Stepwise changes to an antibody against a Corynebacterium glutaredoxin family protein

The target was a glutaredoxin family protein from Corynebacterium: MKTVELMVRSTCGSCERVAAQIAPVVEKCGAELMLVDVDLDPDNAAEYGDRVPVVVIDGEELACWEVDNADLEAALLA

The starting antibody Fv (heavy chain H: and light chain L:, each numbered sequentially; target residues carry no prefix) was: VH: QVQLVQSGAEVKKPGASVKVSCKAFGYTSTDYSIHWVRQAPGQGLEWVGWINLSNGITRYAQKFQGRVTMTRDTSISTAYMELSRLRSDDTAVYYCARSELDTYYLLDSWGQGTMVTVSS VL: DIQMTQSPSSVSASVGDRVTIACQASQYISTFLNWYQQRPGKAPQLLIYAASRLQSGVPSRFSGSGSGTDFTLTINSLQPEDFATYYCQQVVATIRTFGGGTKLEIK

A model of the two together, with the target as the first chain:
């Protein structure tokens, strides 16, 4: 089972939209979704804060700002 | 409007199994999930798990892992929950509820509930 | 699992009162929180989704607010039919979790 971490920030308007967009795909693929508030960890804020939302699968970044659901599905099923 | 009709009440002894059905009316699509939620007498809601009706993928709360099996028969728009190795603290009303595979995961249609009583 | 904590566990109020129920998540859940109302002897019914959006047919005296980990359900001008138990539910994790519920009793 793979885990999708979506790096987010409370001030990020598009982060909620991308979370809602990918959640059905993650669920369909039998994977887990976790929202990670980057502002709770200085290292995450430094790495991801200017680029949220960031889609990370099992520690490897897939996309930032936007993600194609087909690309996400392919990565989850790989 | 979707209507969910559940099978009737069950009385079981400890160690037995129970299988509850949930039939959906008013839809021809399988683009939804069925969630099972139980409520012991005088207690709150406890999520048991869900099954995706289109592909059969399931997820179960950790507490029920290894004792619960959720299945479906899309030809009759019916989902099933089977709970095995019953014990007295499994006594509860078991609800099925529907969520579209879209956004926000609304449990916007609920069955009437099935009382399962486990007693010696 | 994401734990959901509701407070208070019960509240008594009079018709016409304003009642506020709190729900706190153990992890960040953005606005992926739903509220349910359960009247005695009945199945739960969806009240609010996405933390603040009213389900169709829900009276405007109900409102929801919050984001992240702290959420509030508010009932303005309490009516007799609002006697019920209210549950929050997080819908981010594939393993869903409900709050413990808040029983609202009318004085």
């Amino acid at each position: 089972m793979k885990t999708v971490e979506l790096m987010v920030r409370s001030t990020c308007g598009s982060c909620e939209r991308v979370a809602a967009q990918i959640a059905p795909v993650v669920e369909k693929c039998g994977a887990e979704l976790m929202l990670v508030d980057v502002d709770l960890d200085p290292d995450n804020a430094a790495e991801y804060g200017d680029r949220v939302p960031v889609v990370v699968i099992d520690g490897e970044e897939l996309a930032c700002w936007e993600v194609d659901n087909a690309d996400l599905e392919a990565a989850l099923l790989a | 409007q979707v209507q969910l009709v559940q099978s009737g009440a069950e009385v079981k002894k400890p160690g037995a199994s129970v299988k509850v059905s949930c039939k959906a009316f008013g839809y021809t699509s399988t683009d939804y999930s069925i969630h099972w939620v139980r409520q012991a007498p005088g207690q709150g809601l406890e999520w048991v798990g869900w099954i995706n009706l289109s592909n059969g993928i399931t997820r179960y709360a950790q507490k029920f892992q290894g004792r619960v099996t959720m299945t479906r028969d899309t030809s009759i728009s019916t989902a099933y929950m089977e709970l095995s190795r019953l014990r007295s603290d499994d006594t509860a009303v078991y609800y099925c509820a529907r969520s579209e595979l879209d956004t926000y995961y609304l449990l916007d249609s609920w069955g009437q509930g099935t009382m399962v009583t486990v007693s010696s | 699992d994401i734990q959901m904590t509701q407070s208070p566990s019960s509240v008594s109020a009079s018709v016409g009162d304003r009642v506020t129920i709190a729900c706190q998540a153990s992890q960040y859940i953005s606005t992926f929180l739903n509220w349910y109302q359960q009247r005695p002897g009945k199945a739960p019914q969806l009240l609010i989704y996405a933390a603040s959006r009213l389900q169709s047919g829900v009276p405007s005296r109900f409102s929801g607010s919050g984001s992240g980990t702290d959420f509030t359900l508010t009932i303005n001008s309490l009516q007799p039919e609002d006697f019920a138990t209210y549950y929050c539910q997080q819908v981010v994790a594939t393993i869903r979790t409900f709050g413990g519920g808040t029983k609202l009793e009318i004085k």

All structures and effects on binding described here came from computation, and none was measured.

The first mutant, H:S99Q, ranked about level with the starting design. H:Ser99 in CDR-H3 had made no lasting contact, whereas the longer glutamine reached target Glu27 with a hydrogen bond. That bond brought no evident benefit, and the starting design remained the baseline.

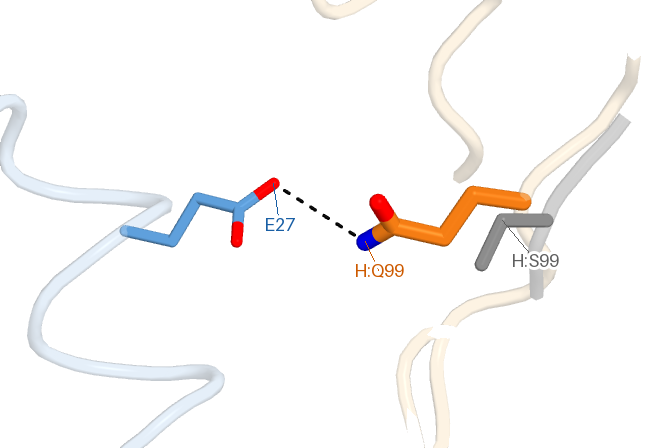
H:S99Q beside target Glu27, with the old side chain gray, the new one orange and the target blue. These views use one predicted model apiece and draw its polar contacts as dashes; the text follows the consensus of the predictions, so the two can differ.

With H:I57L + L:A93R + L:T94S, predicted binding was stronger. In CDR-L3, L:Ala93 had only grazed the target, but arginine lay against Glu32 and formed a salt bridge with it. L:Ser94 kept threonine's hydrogen bonds to Glu32 without its packing. In CDR-H2, H:Leu57 sat more loosely against Gly30, and H:Asn55 lost a hydrogen bond. The new charge pair was a plausible source of the gain, though no change was tested alone. All three entered the baseline.

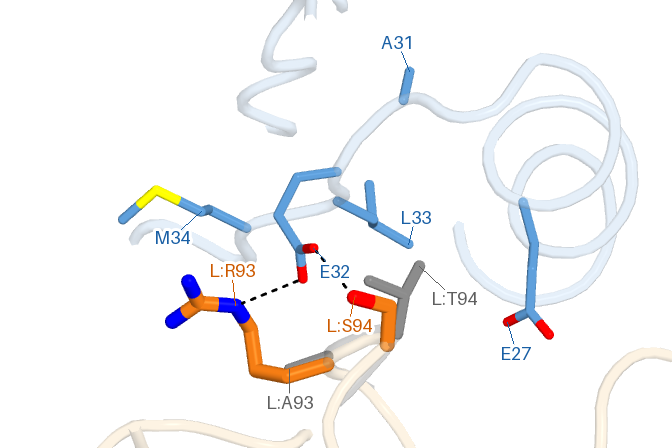
L:T94S and L:A93R with target Glu27, Glu32 and Leu33.

H:W50R + H:L57N + L:F32Y ranked far lower than this new baseline. H:Trp50 in CDR-H2 had rested on Glu27, and L:Phe32 in CDR-L1 had covered the nonpolar Ala19, Ala20 and Leu35. The mutant could not be placed reliably on the target, so there were no new contacts to explain the loss.

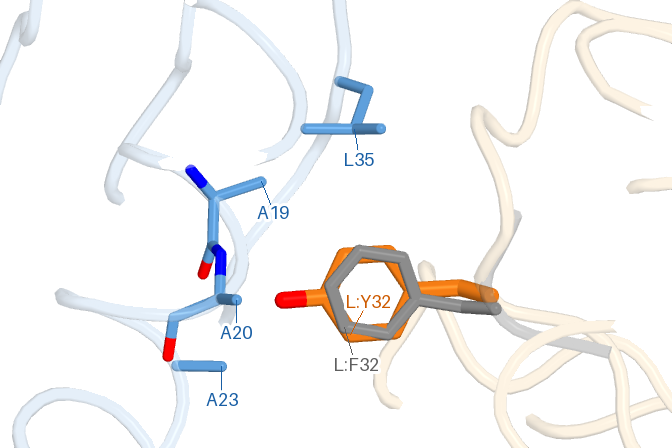
L:F32Y with target Ala19, Ala20, Ala23 and Leu35.

The modelled interface deteriorated sharply with H:W50S + H:R59I + L:Y28H. The two CDR-H2 changes removed tryptophan's packing on Glu27 and arginine's hydrogen bond to the Gly30 backbone. In CDR-L1, histidine kept tyrosine's contacts with Val8 and Leu35 but not those with Ser10 and Asp37. Each smaller side chain gave something up, so the cost may have been shared.

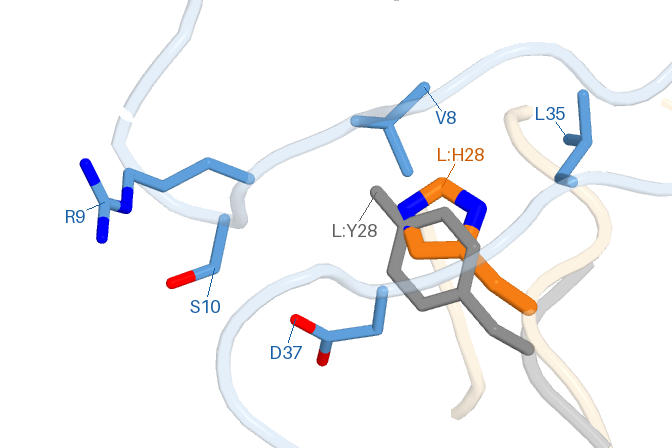
L:Y28H with target Val8, Ser10, Leu35 and Asp37.

H:L57V + H:D102E + L:S94G was expected to be a much weaker binder. Both heavy-chain positions stayed at the fringe of the interface, while glycine lost the hydrogen bonds that L:Ser94 had made to Glu32. Their loss, perhaps with a more flexible loop, seemed the likeliest cause. Contacts gained elsewhere, including a salt bridge from H:Arg59 to Glu32, did not compensate.

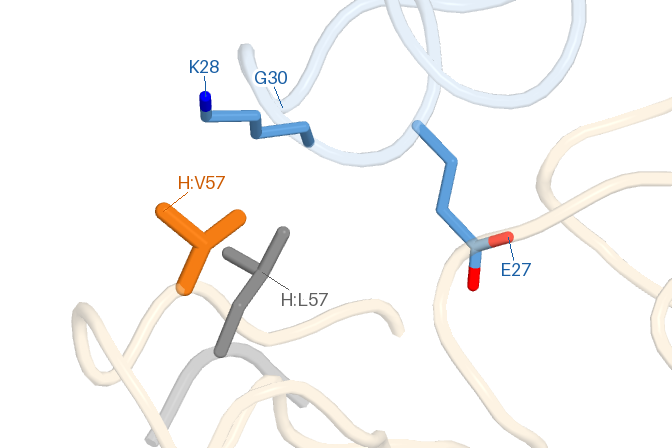
H:L57V with target Glu27, Lys28 and Gly30.

The predicted effect of L:T31N was positive. This CDR-L1 threonine had both touched Glu16 and hydrogen-bonded to it, and asparagine kept only the packing. Nearby, L:Phe32 traded contact with Ala20 for Ala23, and L:Val92 gained contact with Leu33. Better seating of these nonpolar neighbours may have outweighed the missing bond. The change was carried into the baseline.

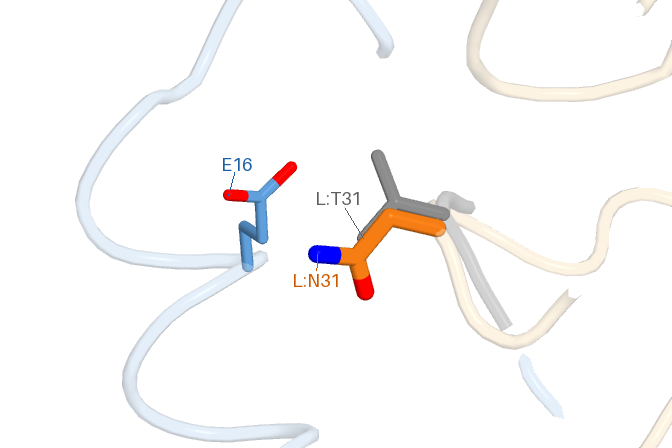
L:T31N beside target Glu16.

L:S30D made predicted binding much weaker. The CDR-L1 serine had just brushed Glu16 and Leu35, but aspartate pressed its negative charge close to that of Glu16. Repulsion between the carboxylates probably dominated, despite new hydrogen bonds from L:Asn31 to Glu16 and from H:Tyr105 to Glu27.

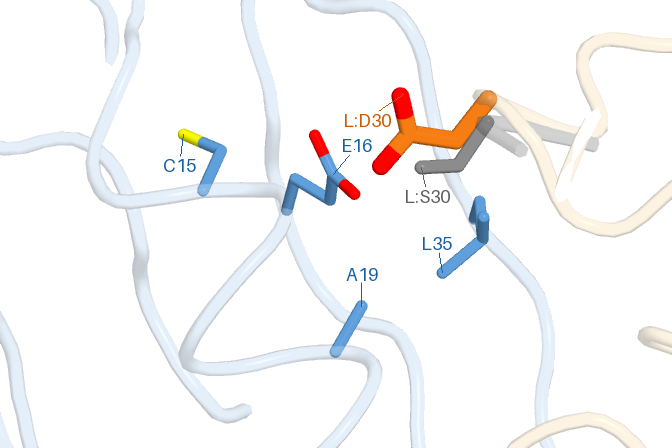
L:S30D with target Glu16, Ala19 and Leu35.

The mutant H:W50R + H:R59T + L:R93K ranked far lower. H:Arg50 gained a salt bridge to Glu27, but H:Thr59 lost the bond to the Gly30 backbone. L:Lys93, although still positive, kept neither arginine's packing and salt bridge at Glu32 nor its hydrogen bond to the Leu33 backbone. This suggested that arginine's reach and broad guanidinium group mattered beyond its charge, though the three effects could not be separated.

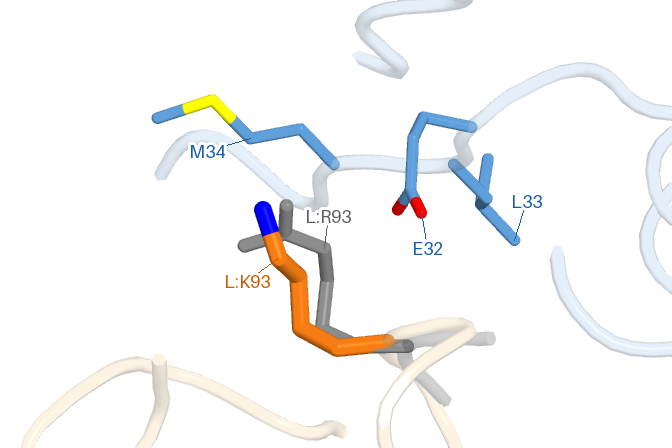
L:R93K with target Glu32, Leu33 and Met34.

For H:Y104L in CDR-H3, the predicted effect was negative. Tyrosine had hardly met Ala20, whereas leucine settled against it, and neighbouring H:Thr103 lost its own contact there. Leucine may simply have displaced a useful interaction, but H:Tyr105 also gained packing on Ala23, so the contacts did not clearly explain the decline.

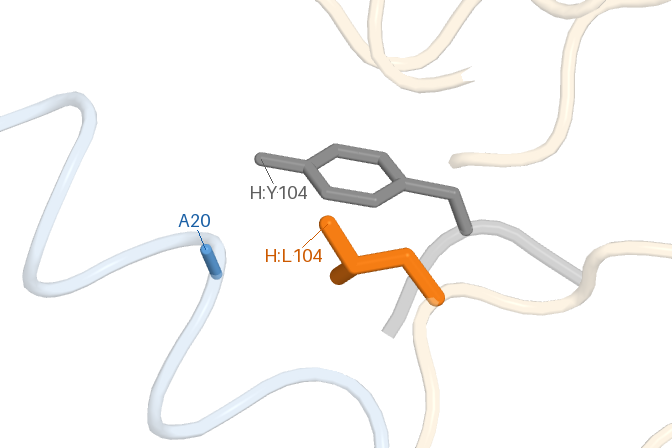
H:Y104L beside target Ala20.

H:W50V was expected to be a weaker binder. The broad tryptophan ring had lain against Glu27, while valine made no sustained contact with the target. With no other contacts shifting, the result pointed to the value of a side chain large enough to reach Glu27.

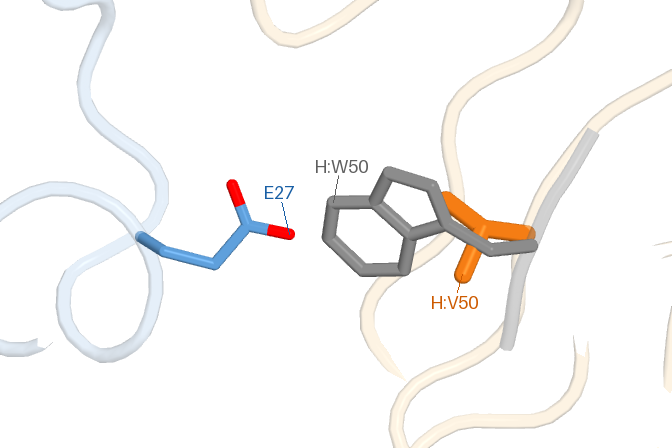
H:W50V with target Glu27.

Predicted binding was far weaker for H:L57K + H:T103I + L:F32I. In the baseline, H:Leu57 was peripheral, H:Thr103 touched Ala20, and L:Phe32 spanned Ala19, Ala23 and Leu35. Removing that aromatic ring may have hurt, but no dependable model of the complex emerged to support the idea.

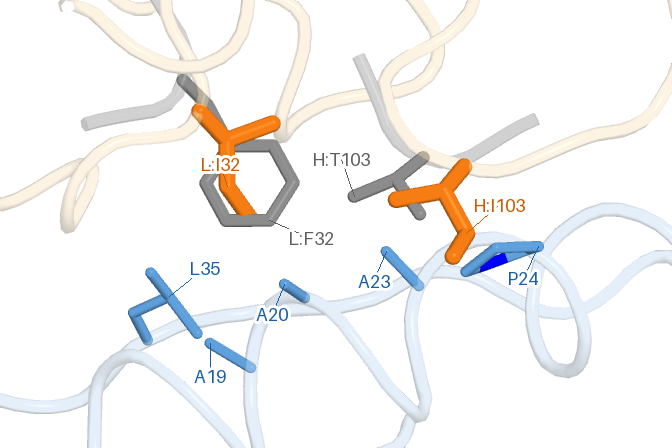
L:F32I and H:T103I with target Ala19, Ala20, Ala23, Pro24 and Leu35.

H:T103I + L:Y28L + L:S94R had a strongly negative predicted effect. It replaced the threonine on Ala20, the tyrosine over Val8, Ser10 and Leu35, and the small serine bonded to Glu32. How this mutant sat on the target was uncertain, so no single change could be blamed.

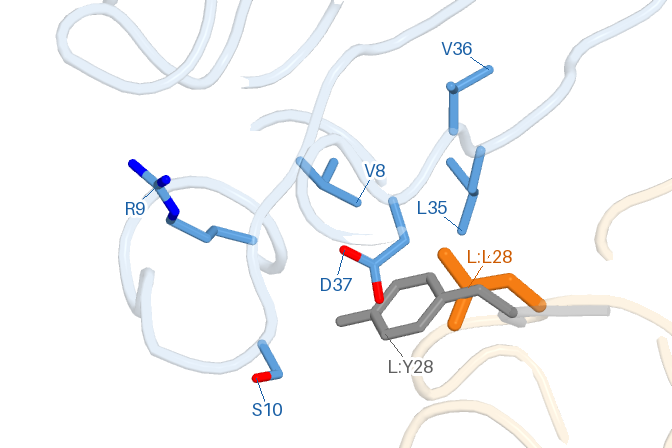
L:Y28L with target Val8, Ser10, Leu35 and Asp37.

On its own, H:L57N ranked lower. Leucine had skimmed Glu27, Lys28 and Gly30, and asparagine retained only a faint contact with Lys28. Such light contacts explained little, although a nonpolar side chain may have suited this edge better than an amide, which is costlier to take out of water.

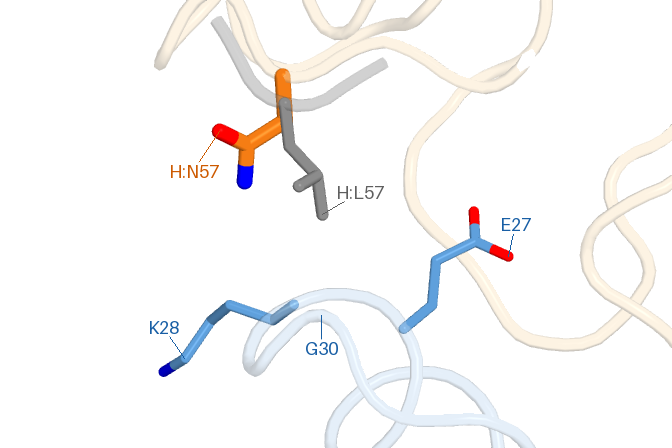
H:L57N with target Glu27, Lys28 and Gly30.

With H:R59Y + H:Y105F + L:R93L, the modelled interface deteriorated greatly. The original residues had hydrogen-bonded to the target backbone at Gly30, Ala23 and Leu33, respectively. Phenylalanine lacked the hydroxyl of H:Tyr105, and leucine could not form the salt bridge of L:Arg93. Lost polar contacts were a reasonable guess, but the mutant's structure was too uncertain to confirm it.

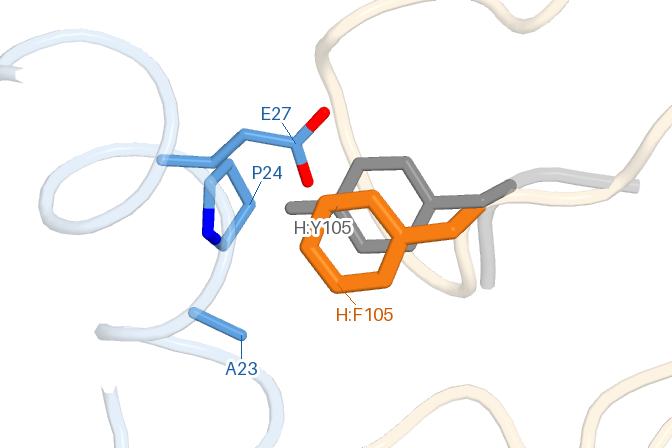
H:Y105F with target Ala23, Pro24 and Glu27.

L:Y28R was expected to be a much weaker binder. Arginine stayed against Ser10 and formed a salt bridge with Asp37, but abandoned tyrosine's contacts with Val8 and Leu35. L:Val92 also came away from Leu33. Covering these hydrophobic strand residues appeared to be worth much more than the added charge pair.

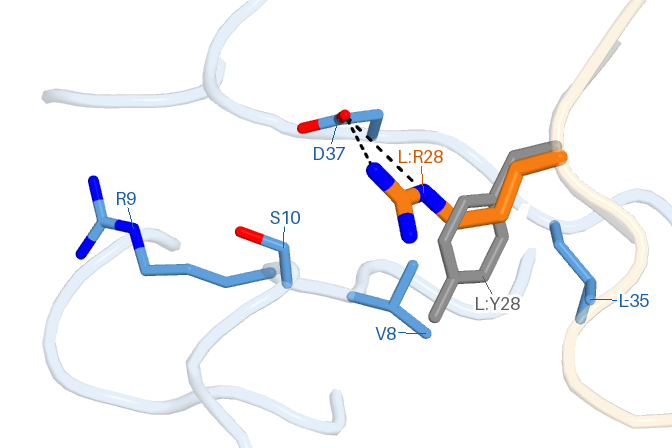
L:Y28R with target Val8, Ser10, Leu35 and Asp37.

H:T103D + L:R93Q + L:S94T ranked far lower. Aspartate lost threonine's contact with the nonpolar Ala20, and neutral glutamine only skirted Glu32 and Leu33, where arginine had been bonded. L:Thr94 preserved the hydrogen bonds to Glu32, which made the other two changes the likelier causes.

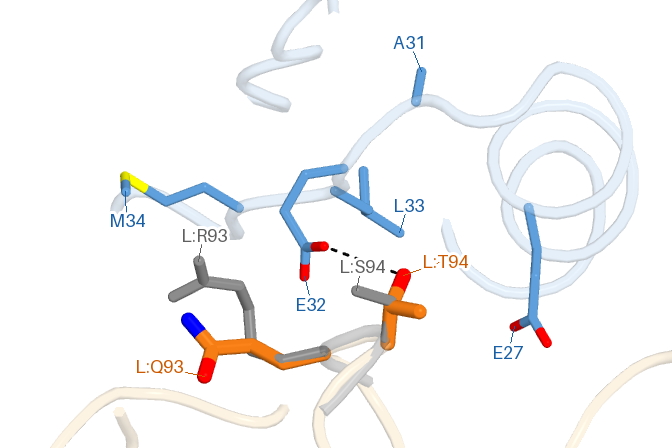
L:S94T and L:R93Q with target Glu27, Glu32 and Leu33.

The best design overall carried H:I57L + L:T31N + L:A93R + L:T94S. It ranked far higher than the starting design, and its interface was modelled with confidence. Its sequence was: VH: QVQLVQSGAEVKKPGASVKVSCKAFGYTSTDYSIHWVRQAPGQGLEWVGWINLSNGLTRYAQKFQGRVTMTRDTSISTAYMELSRLRSDDTAVYYCARSELDTYYLLDSWGQGTMVTVSS VL: DIQMTQSPSSVSASVGDRVTIACQASQYISNFLNWYQQRPGKAPQLLIYAASRLQSGVPSRFSGSGSGTDFTLTINSLQPEDFATYYCQQVVRSIRTFGGGTKLEIK

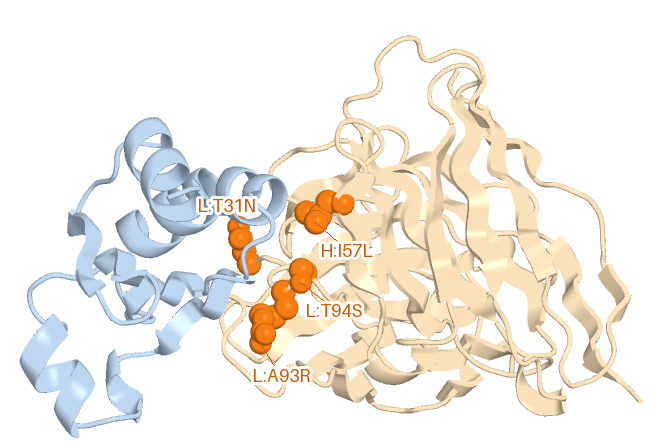
The whole final complex, with the target pale blue, the binder pale orange and side chains that differ from the start as orange spheres.

Taken together, the predictions favored a binder that covered the target's nonpolar patch and paired with the glutamates beside it. Aromatic L:Tyr28 and L:Phe32, with aliphatic L:Val92, covered Val8, Ala19, Ala23, Leu33 and Leu35, while uncharged H:Thr103 met Ala20. Glu32 was served by the salt bridge of L:Arg93 and the hydrogen bonds of L:Ser94. Glu27 paired with L:Arg96 and lay against the rings of H:Trp50 and H:Tyr105. Hydrogen bonds from H:Arg59, H:Tyr105 and L:Arg93 reached the target backbone. In single comparisons, L:Asn31 was preferred to threonine, H:Leu57 to asparagine and H:Tyr104 to leucine.

The predictions disfavored a negative charge next to Glu16, a small replacement for H:Trp50, and trading the hydrophobic cover of L:Tyr28 for a salt bridge. Every mutant that replaced L:Phe32, L:Arg93 or H:Arg59 also ranked far lower, though always with other changes present, so the case for keeping each was less direct.